A histidine, set in a loop between a helix and a strand, marked the binding site on the target, a eukaryotic BolA-like protein. The binder was a nanobody, numbered here sequentially and not by an antibody scheme. All structures and outcomes were computed predictions, and none was confirmed by experiment.

Target sequence: MAVSKEQVESVLKEKLQPTNLVVEDTSGGCGASFDVKIASPLFAGKRVLERHRMVNSALTEELKSIHALTIKPVTPEQWVE

Starting nanobody: EVQLVESGGGLVQAGGSLRLSCAASGSDEDFSQSRWYRQAPGKQRELVASIFLGGVAYYVDSVKGRFTISRDNAENTLYLQMNSLKPEDTAVYYCWDRSIEDPDKEYWGQGTQVTVSS

The two are predicted to dock like this:
Amino acid sequence: MAVSKEQVESVLKEKLQPTNLVVEDTSGGCGASFDVKIASPLFAGKRVLERHRMVNSALTEELKSIHALTIKPVTPEQWVE
Amino acid sequence: EVQLVESGGGLVQAGGSLRLSCAASGSDEDFSQSRWYRQAPGKQRELVASIFLGGVAYYVDSVKGRFTISRDNAENTLYLQMNSLKPEDTAVYYCWDRSIEDPDKEYWGQGTQVTVSS
Repeated sequence: MAVSKEQVESVLKEKLQPTNLVVEDTSGGCGASFDVKIASPLFAGKRVLERHRMVNSALTEELKSIHALTIKPVTPEQWVE
Repeated sequence: EVQLVESGGGLVQAGGSLRLSCAASGSDEDFSQSRWYRQAPGKQRELVASIFLGGVAYYVDSVKGRFTISRDNAENTLYLQMNSLKPEDTAVYYCWDRSIEDPDKEYWGQGTQVTVSS
């Protein structure tokens, strides 16, 4: 089952309560590869590794169908447009 | 800087098994995703398997059920267990890791030859 950009966005919004979120399908719309830039207050006080674990945990079901994922997990104060 | 070194390749009869290892050294860096690729003579390098930080794995159809990717985070070593090998699996196998600290940084091993005789 292919995973849409909108599904990735929806799951991350629900589970990580981001203040900013950008999801791009980098596989030409096939749902196999995504870049995720996410700002969440839940990342405050967390090291980069733990932030990556939080995002991966949120997307456990979706990752079964995703081949590649790039994540930039920041706090709202770190967000740069 | 990170160096990836593959080992475990060799010559094996069809139906046999091999376990490939990829040790990361040089710095104590964490990786967001790890992969095995392979390249047969005259062909393009292709993805074989990938594993995400949380342990979720993806396999291409041709190896699903026969190969298992895993990672020992304590030893910073990536593995590929290859069972029920076929001559079609003959290739140079490469490990690949992506840096957590800089997602534009990718590291490649030098490759290890796997040859499956009929």

At the outset, the binder's Gln33, Ser50 and Tyr58 hydrogen-bonded to that histidine, His67. Its Leu53 and Ile100 lay against the target's helix around Leu49 and His52, and its Arg98 reached the strand at Thr70. Each design was built on the best one so far, called the reference.

## Design 1: position 53

With Leu53→Arg, the binder was expected to bind far less tightly. This CDR2 leucine had rested against the target's Leu49, His52 and Arg53, whereas the variant could not be placed reliably. Arginine probably spoiled a nonpolar contact while bringing positive charge close to the target's own arginine.

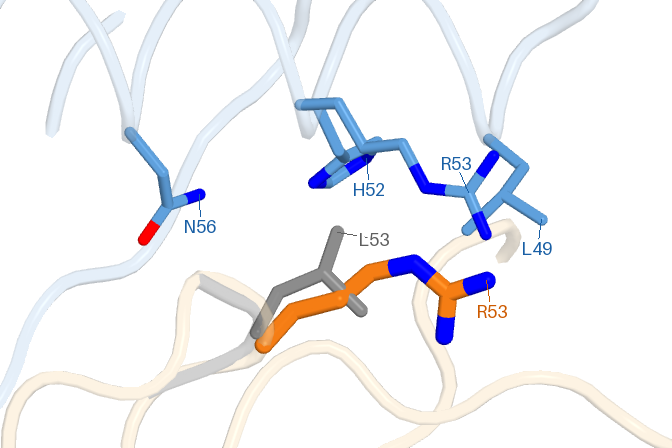
Leu53→Arg laid onto the earlier pose near target Leu49, His52 and Arg53, with the old side chain gray, the new orange and the target's residues blue. Throughout, dashed lines are the polar contacts of just the one model drawn; the discussion ignores those that don't recur across predictions.

## Design 2: position 103

The binder with Pro103→Ala was a predicted match for the reference, which was kept. The CDR3 proline had leaned on the target's Lys72, while alanine only grazed Thr70. The proline's contact apparently contributed little.

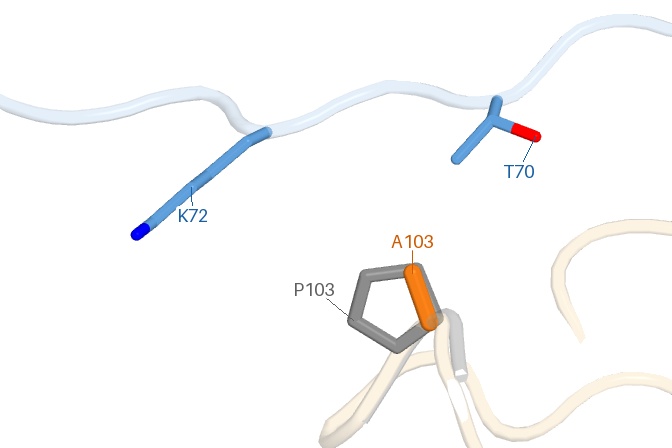
Pro103→Ala with target Thr70 and Lys72.

## Design 3: position 30

The Asp30→Phe variant was predicted to bind about as well as the reference and was not adopted. Both side chains met the target's Leu49, suggesting that this CDR1 position was fairly indifferent to charge and size.

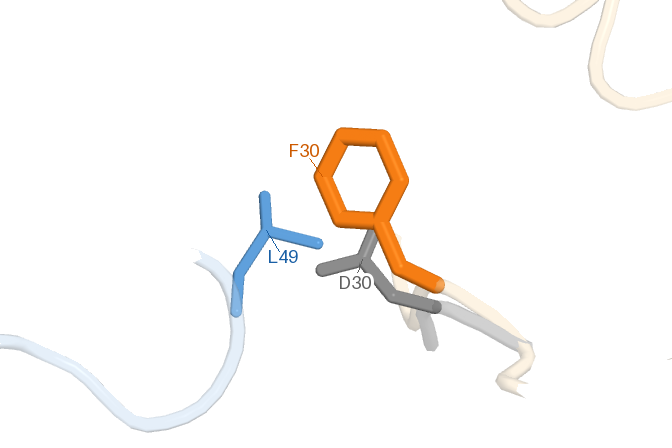
Asp30→Phe beside target Leu49.

## Design 4: positions 58, 98 and 100

With Tyr58→Phe, Arg98→Tyr and Ile100→Ala, predicted binding worsened, and no dependable pose emerged. The mutations removed the hydroxyl of a tyrosine bonded to the target's His67, replaced the arginine bonded to Thr70, and shortened the side chain covering Val48, Leu49 and His52. Any of these could have been responsible.

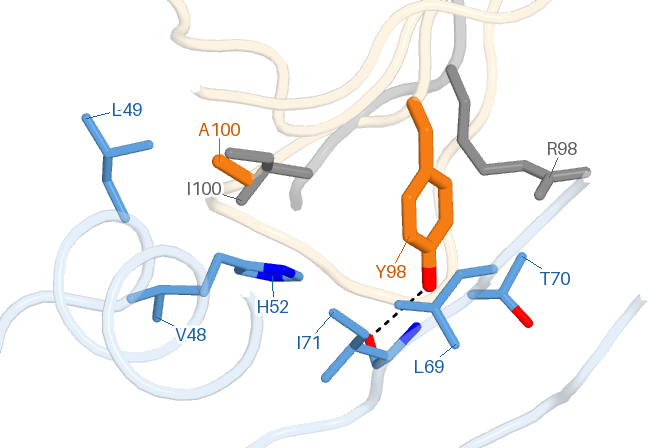
Ile100→Ala and Arg98→Tyr with target Val48, Leu49, His52 and Thr70.

## Design 5: positions 32, 98 and 100

Ser32→Glu, Arg98→Gln and Ile100→Arg together severely impaired modelled binding. The CDR1 serine had only brushed the target's His52, while the two CDR3 residues had engaged the strand and helix. A charge facing Val48 and Leu49 was a plausible liability, but the pose was uncertain and the effects could not be separated.

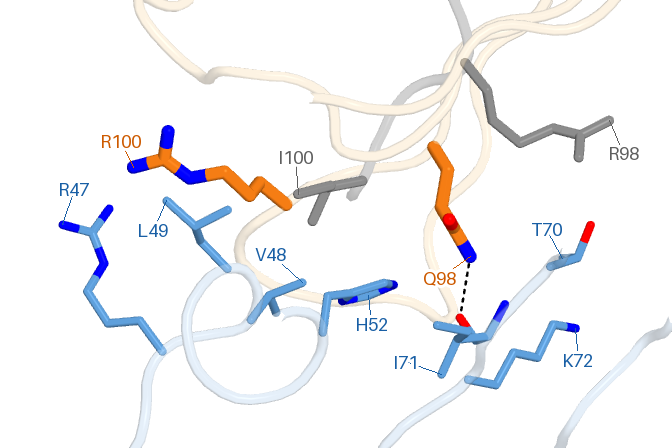
Ile100→Arg and Arg98→Gln near target Val48, Leu49, His52 and Thr70.

## Design 6: positions 52, 54 and 100

Once Phe52→Tyr, Gly54→Leu and Ile100→Leu were in the sequence, predicted affinity was higher, and this design became the reference. Tyr52 kept the phenylalanine's contacts with the target's Leu63 and Leu69 and added hydrogen bonds to the backbone of Ile66 and Ala68. Leu54 reached Arg53, Asn56 and Ser57 on the helix, where glycine had made no lasting contact. Leu100 covered the same patch as isoleucine.

Elsewhere, the binder's Arg35, Leu47 and Tyr58 gained contacts with Ala68, His67 and Ser65, respectively. Both the polar bonds and the wider coverage may have helped, but no single mutation could be credited.

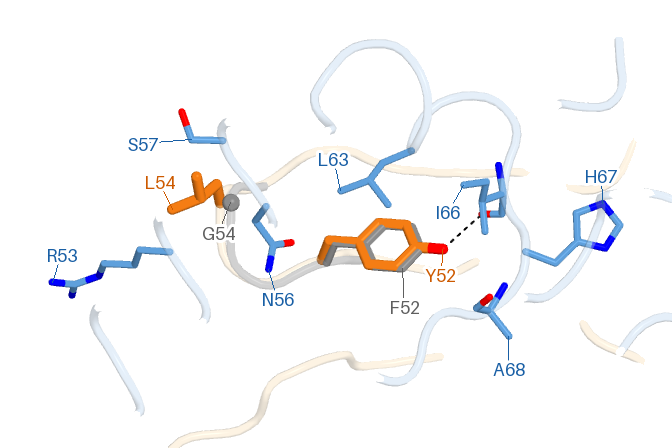
Phe52→Tyr and Gly54→Leu with target Arg53, Asn56, Ser57, Leu63, Ile66 and Ala68.

## Design 7: position 54

With Leu54→Tyr, the binder was expected to bind much less tightly, and its placement became uncertain. The surface formed by the target's Arg53, Asn56 and Ser57 had accommodated leucine but perhaps left no room for a rigid ring.

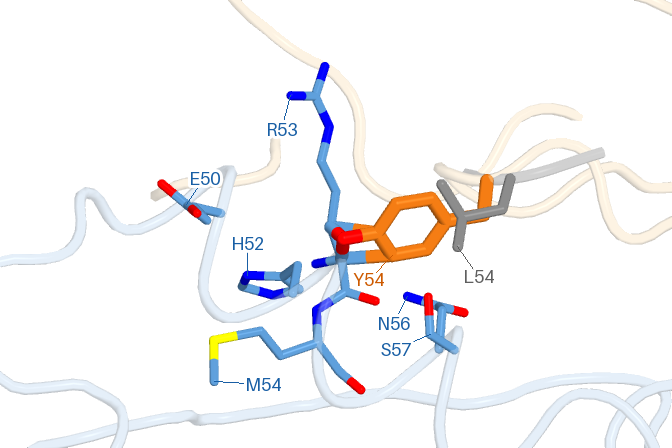
Leu54→Tyr near target Arg53, Asn56 and Ser57.

## Design 8: positions 53, 54 and 57

The binder with Leu53→Phe, Leu54→Glu and Ala57→Gly was a far weaker predicted hit than the reference, with no trustworthy pose. Both leucines had lain along the target's helix, while the alanine had scarcely reached Lys64. Added bulk, new charge or a looser CDR2 might each have contributed.

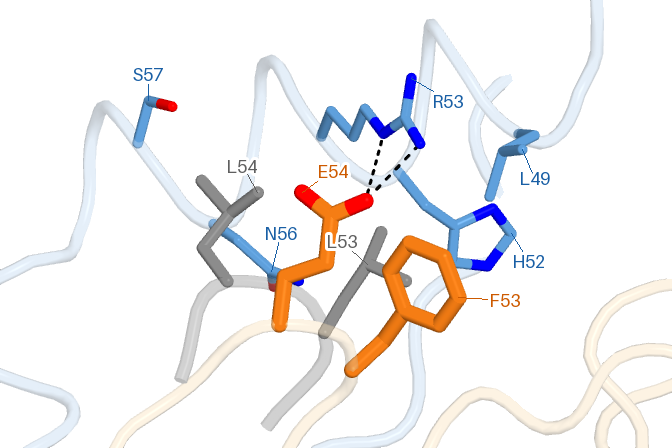
Leu53→Phe and Leu54→Glu with target Leu49, His52, Arg53, Asn56 and Ser57.

## Design 9: position 35

The Arg35→Gly variant was predicted to bind far more avidly and became the reference. The CDR1 arginine had pressed against the target's Ala68, whereas glycine made no persistent contact. The binder's Gln33 gained a hydrogen bond to the backbone of Leu69, Pro103 reached Thr70, and Arg98 exchanged its hydrogen bond to Thr70 for packing. Removing a long, charged side chain may have let the binder settle better against the strand.

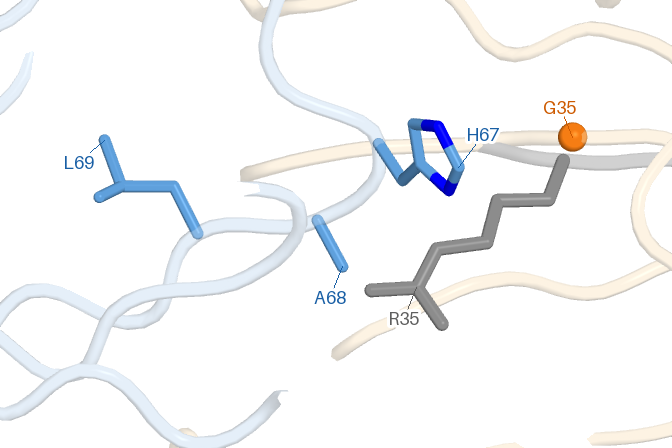
Arg35→Gly opposite target His67, Ala68 and Leu69.

## Design 10: position 53

With Leu53→Phe alone, predicted binding worsened sharply. The ring still met the target's Leu49 and Arg53 but lost His52. The binder's Tyr58 also left Ile66, and Arg98 reverted to hydrogen bonding with Thr70. Taken with the earlier arginine, this suggested a space that suited a compact aliphatic side chain.

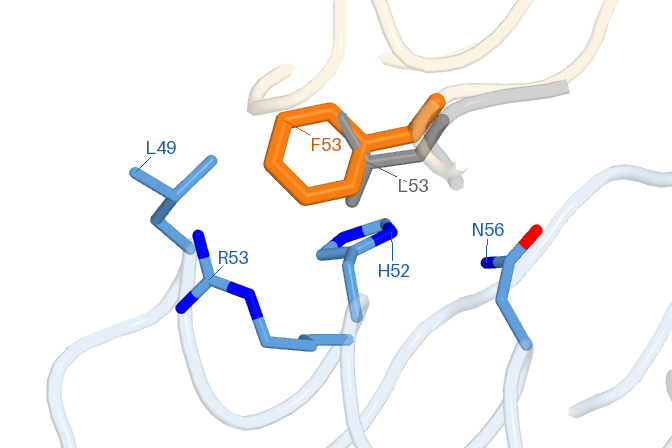
Leu53→Phe with target Leu49, His52 and Arg53.

## Design 11: position 98

Arg98→Leu greatly impaired modelled binding. Arginine had lain against the target's Thr70, but leucine only skimmed Leu69 and Thr70. The binder's Asp30 also lost Leu49, and Tyr58 lost Ile66. Arginine's length or polar tip may have helped seat the wider interface.

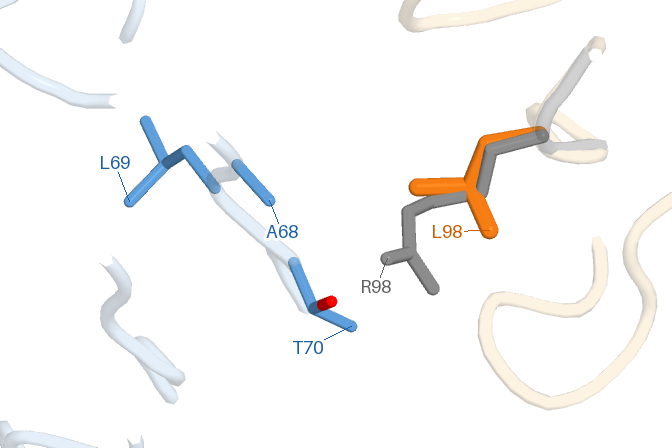
Arg98→Leu beside target Leu69 and Thr70.

## Design 12: positions 52, 54 and 100

Once Tyr52→Phe, Leu54→Met and Leu100→Ile were introduced, predicted affinity was much lower. Phe52 lacked the hydrogen bonds to the backbone of the target's Ile66 and Ala68, and Met54 no longer reached Ser57. Ile100 kept its packing but lost the bond that Leu100's backbone had been making to His52. A new salt bridge from the binder's Asp104 to Lys72 evidently did not compensate, although the loss could not be assigned to one mutation.

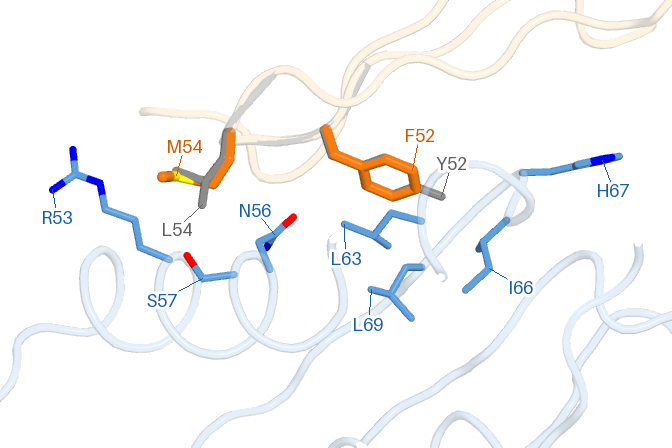
Tyr52→Phe and Leu54→Met with target Arg53, Asn56, Ser57, Leu63, Ile66 and Leu69.

## Design 13: position 58

With Tyr58→Asn, the binder was expected to bind more tightly, and the mutation was carried forward. The CDR2 tyrosine had spread over the target's Ser65, Ile66 and His67, hydrogen-bonding to the histidine. Asparagine touched Lys64 and His67 and bonded instead to the backbone of Ile66. A short amide seemed better matched to the exposed backbone of this loop.

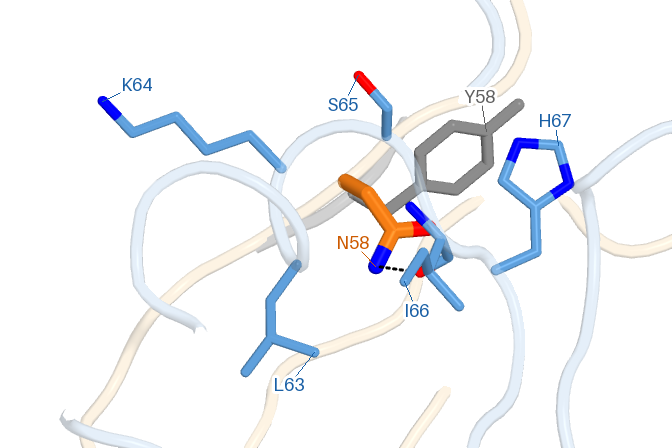
Tyr58→Asn with target Lys64, Ser65, Ile66 and His67.

## Design 14: position 98

The binder with Arg98→Leu, now built on the Asn58 reference, was a far weaker predicted hit. This time leucine kept the packing against the target's Thr70, yet the binder's Asp30 lost Leu49 and Leu100 lost its backbone bond to His52. Touching Thr70 was apparently not enough, and the local contacts did not explain arginine's advantage.

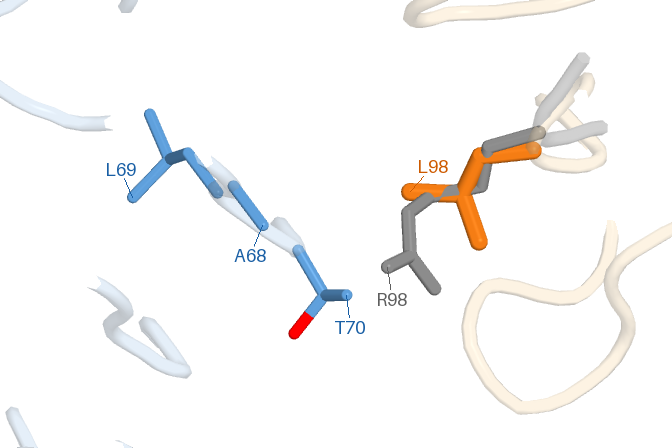
Arg98→Leu near target Ala68, Leu69 and Thr70.

## Design 15: position 52

The Tyr52→Ser variant was predicted to bind far less avidly than the reference and adopted no reliable pose. Tyrosine had contacted the target's Leu63 and Leu69 while bonding to the backbone of Ile66. Serine retained a hydroxyl but presumably lacked both the reach and the nonpolar surface of the ring.

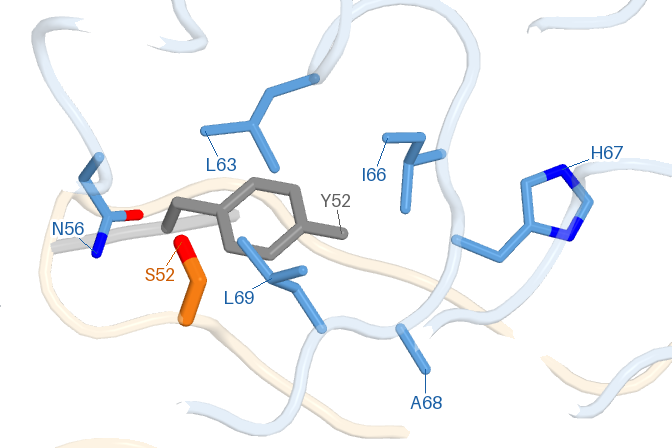
Tyr52→Ser with target Leu63, Ile66 and Leu69.

## Design 16: position 100

With Leu100→Arg, predicted binding deteriorated steeply, and the complex could not be modelled with confidence. Leucine had covered the target's Val48, Leu49 and His52. This largely nonpolar patch probably could not accommodate a charged side chain, consistent with design 5.

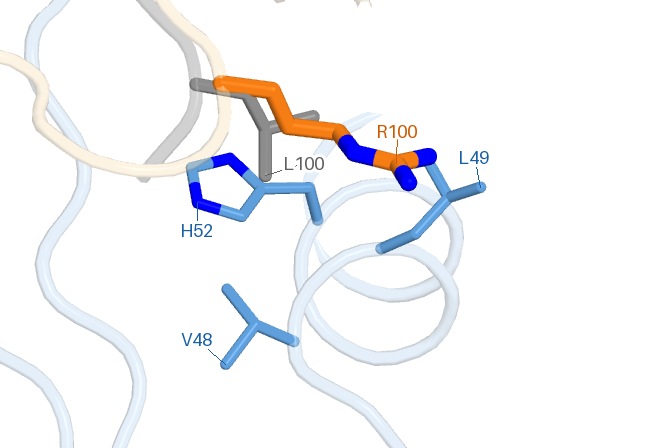
Leu100→Arg laid onto the earlier pose beside target Val48, Leu49 and His52.

## Design 17: position 58

Asn58→Leu impaired modelled binding and was not retained. Leucine touched the target's loop from Lys64 to His67 but could not reproduce the hydrogen bond to the backbone of Ile66. The binder's Ser50 also lost its bond to the backbone of His67. Polar pairing appeared to matter more here than broad contact.

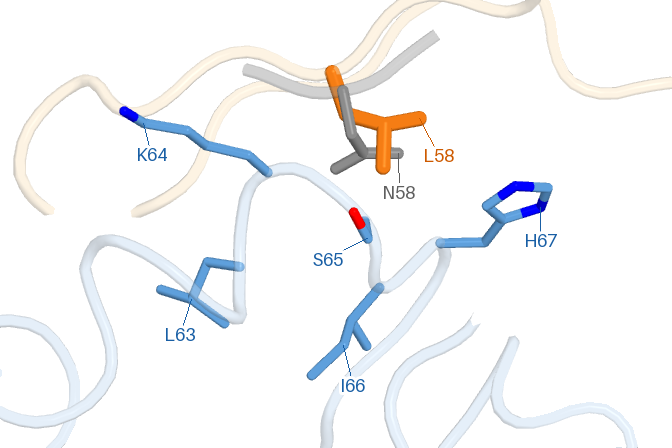
Asn58→Leu along target Lys64, Ser65, Ile66 and His67.

## The final design and the site's preferences

The best design overall was design 13, which carried Arg35→Gly, Phe52→Tyr, Gly54→Leu, Tyr58→Asn and Ile100→Leu. It had a confidently modelled interface and was predicted to bind far better than the starting nanobody.

Final nanobody: EVQLVESGGGLVQAGGSLRLSCAASGSDEDFSQSGWYRQAPGKQRELVASIYLLGVANYVDSVKGRFTISRDNAENTLYLQMNSLKPEDTAVYYCWDRSLEDPDKEYWGQGTQVTVSS

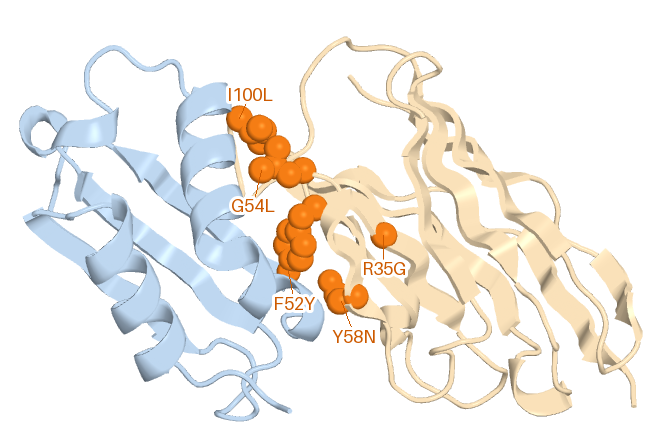
The final complex, with the target pale blue, the binder pale orange and the side chains that differ from the start as orange spheres.

Along the target's helix, from Val48 to Ser57, the predictions favored medium-sized aliphatic side chains, with leucine at binder positions 53, 54 and 100. Around the His67 loop they favored hydrogen bonds to the target's backbone, supplied by Gln33, Ser50, Tyr52 and Asn58, with the ring of Tyr52 also covering Leu63 and Leu69. Facing the strand, they favored arginine at 98 and glycine over arginine at 35. Positions 30 and 103 tolerated the one substitution tried at each.

The predictions argued against arginine at 53 or 100, aromatic rings at 53 or 54, a residue as small as serine at 52, and leucine at 58 or 98.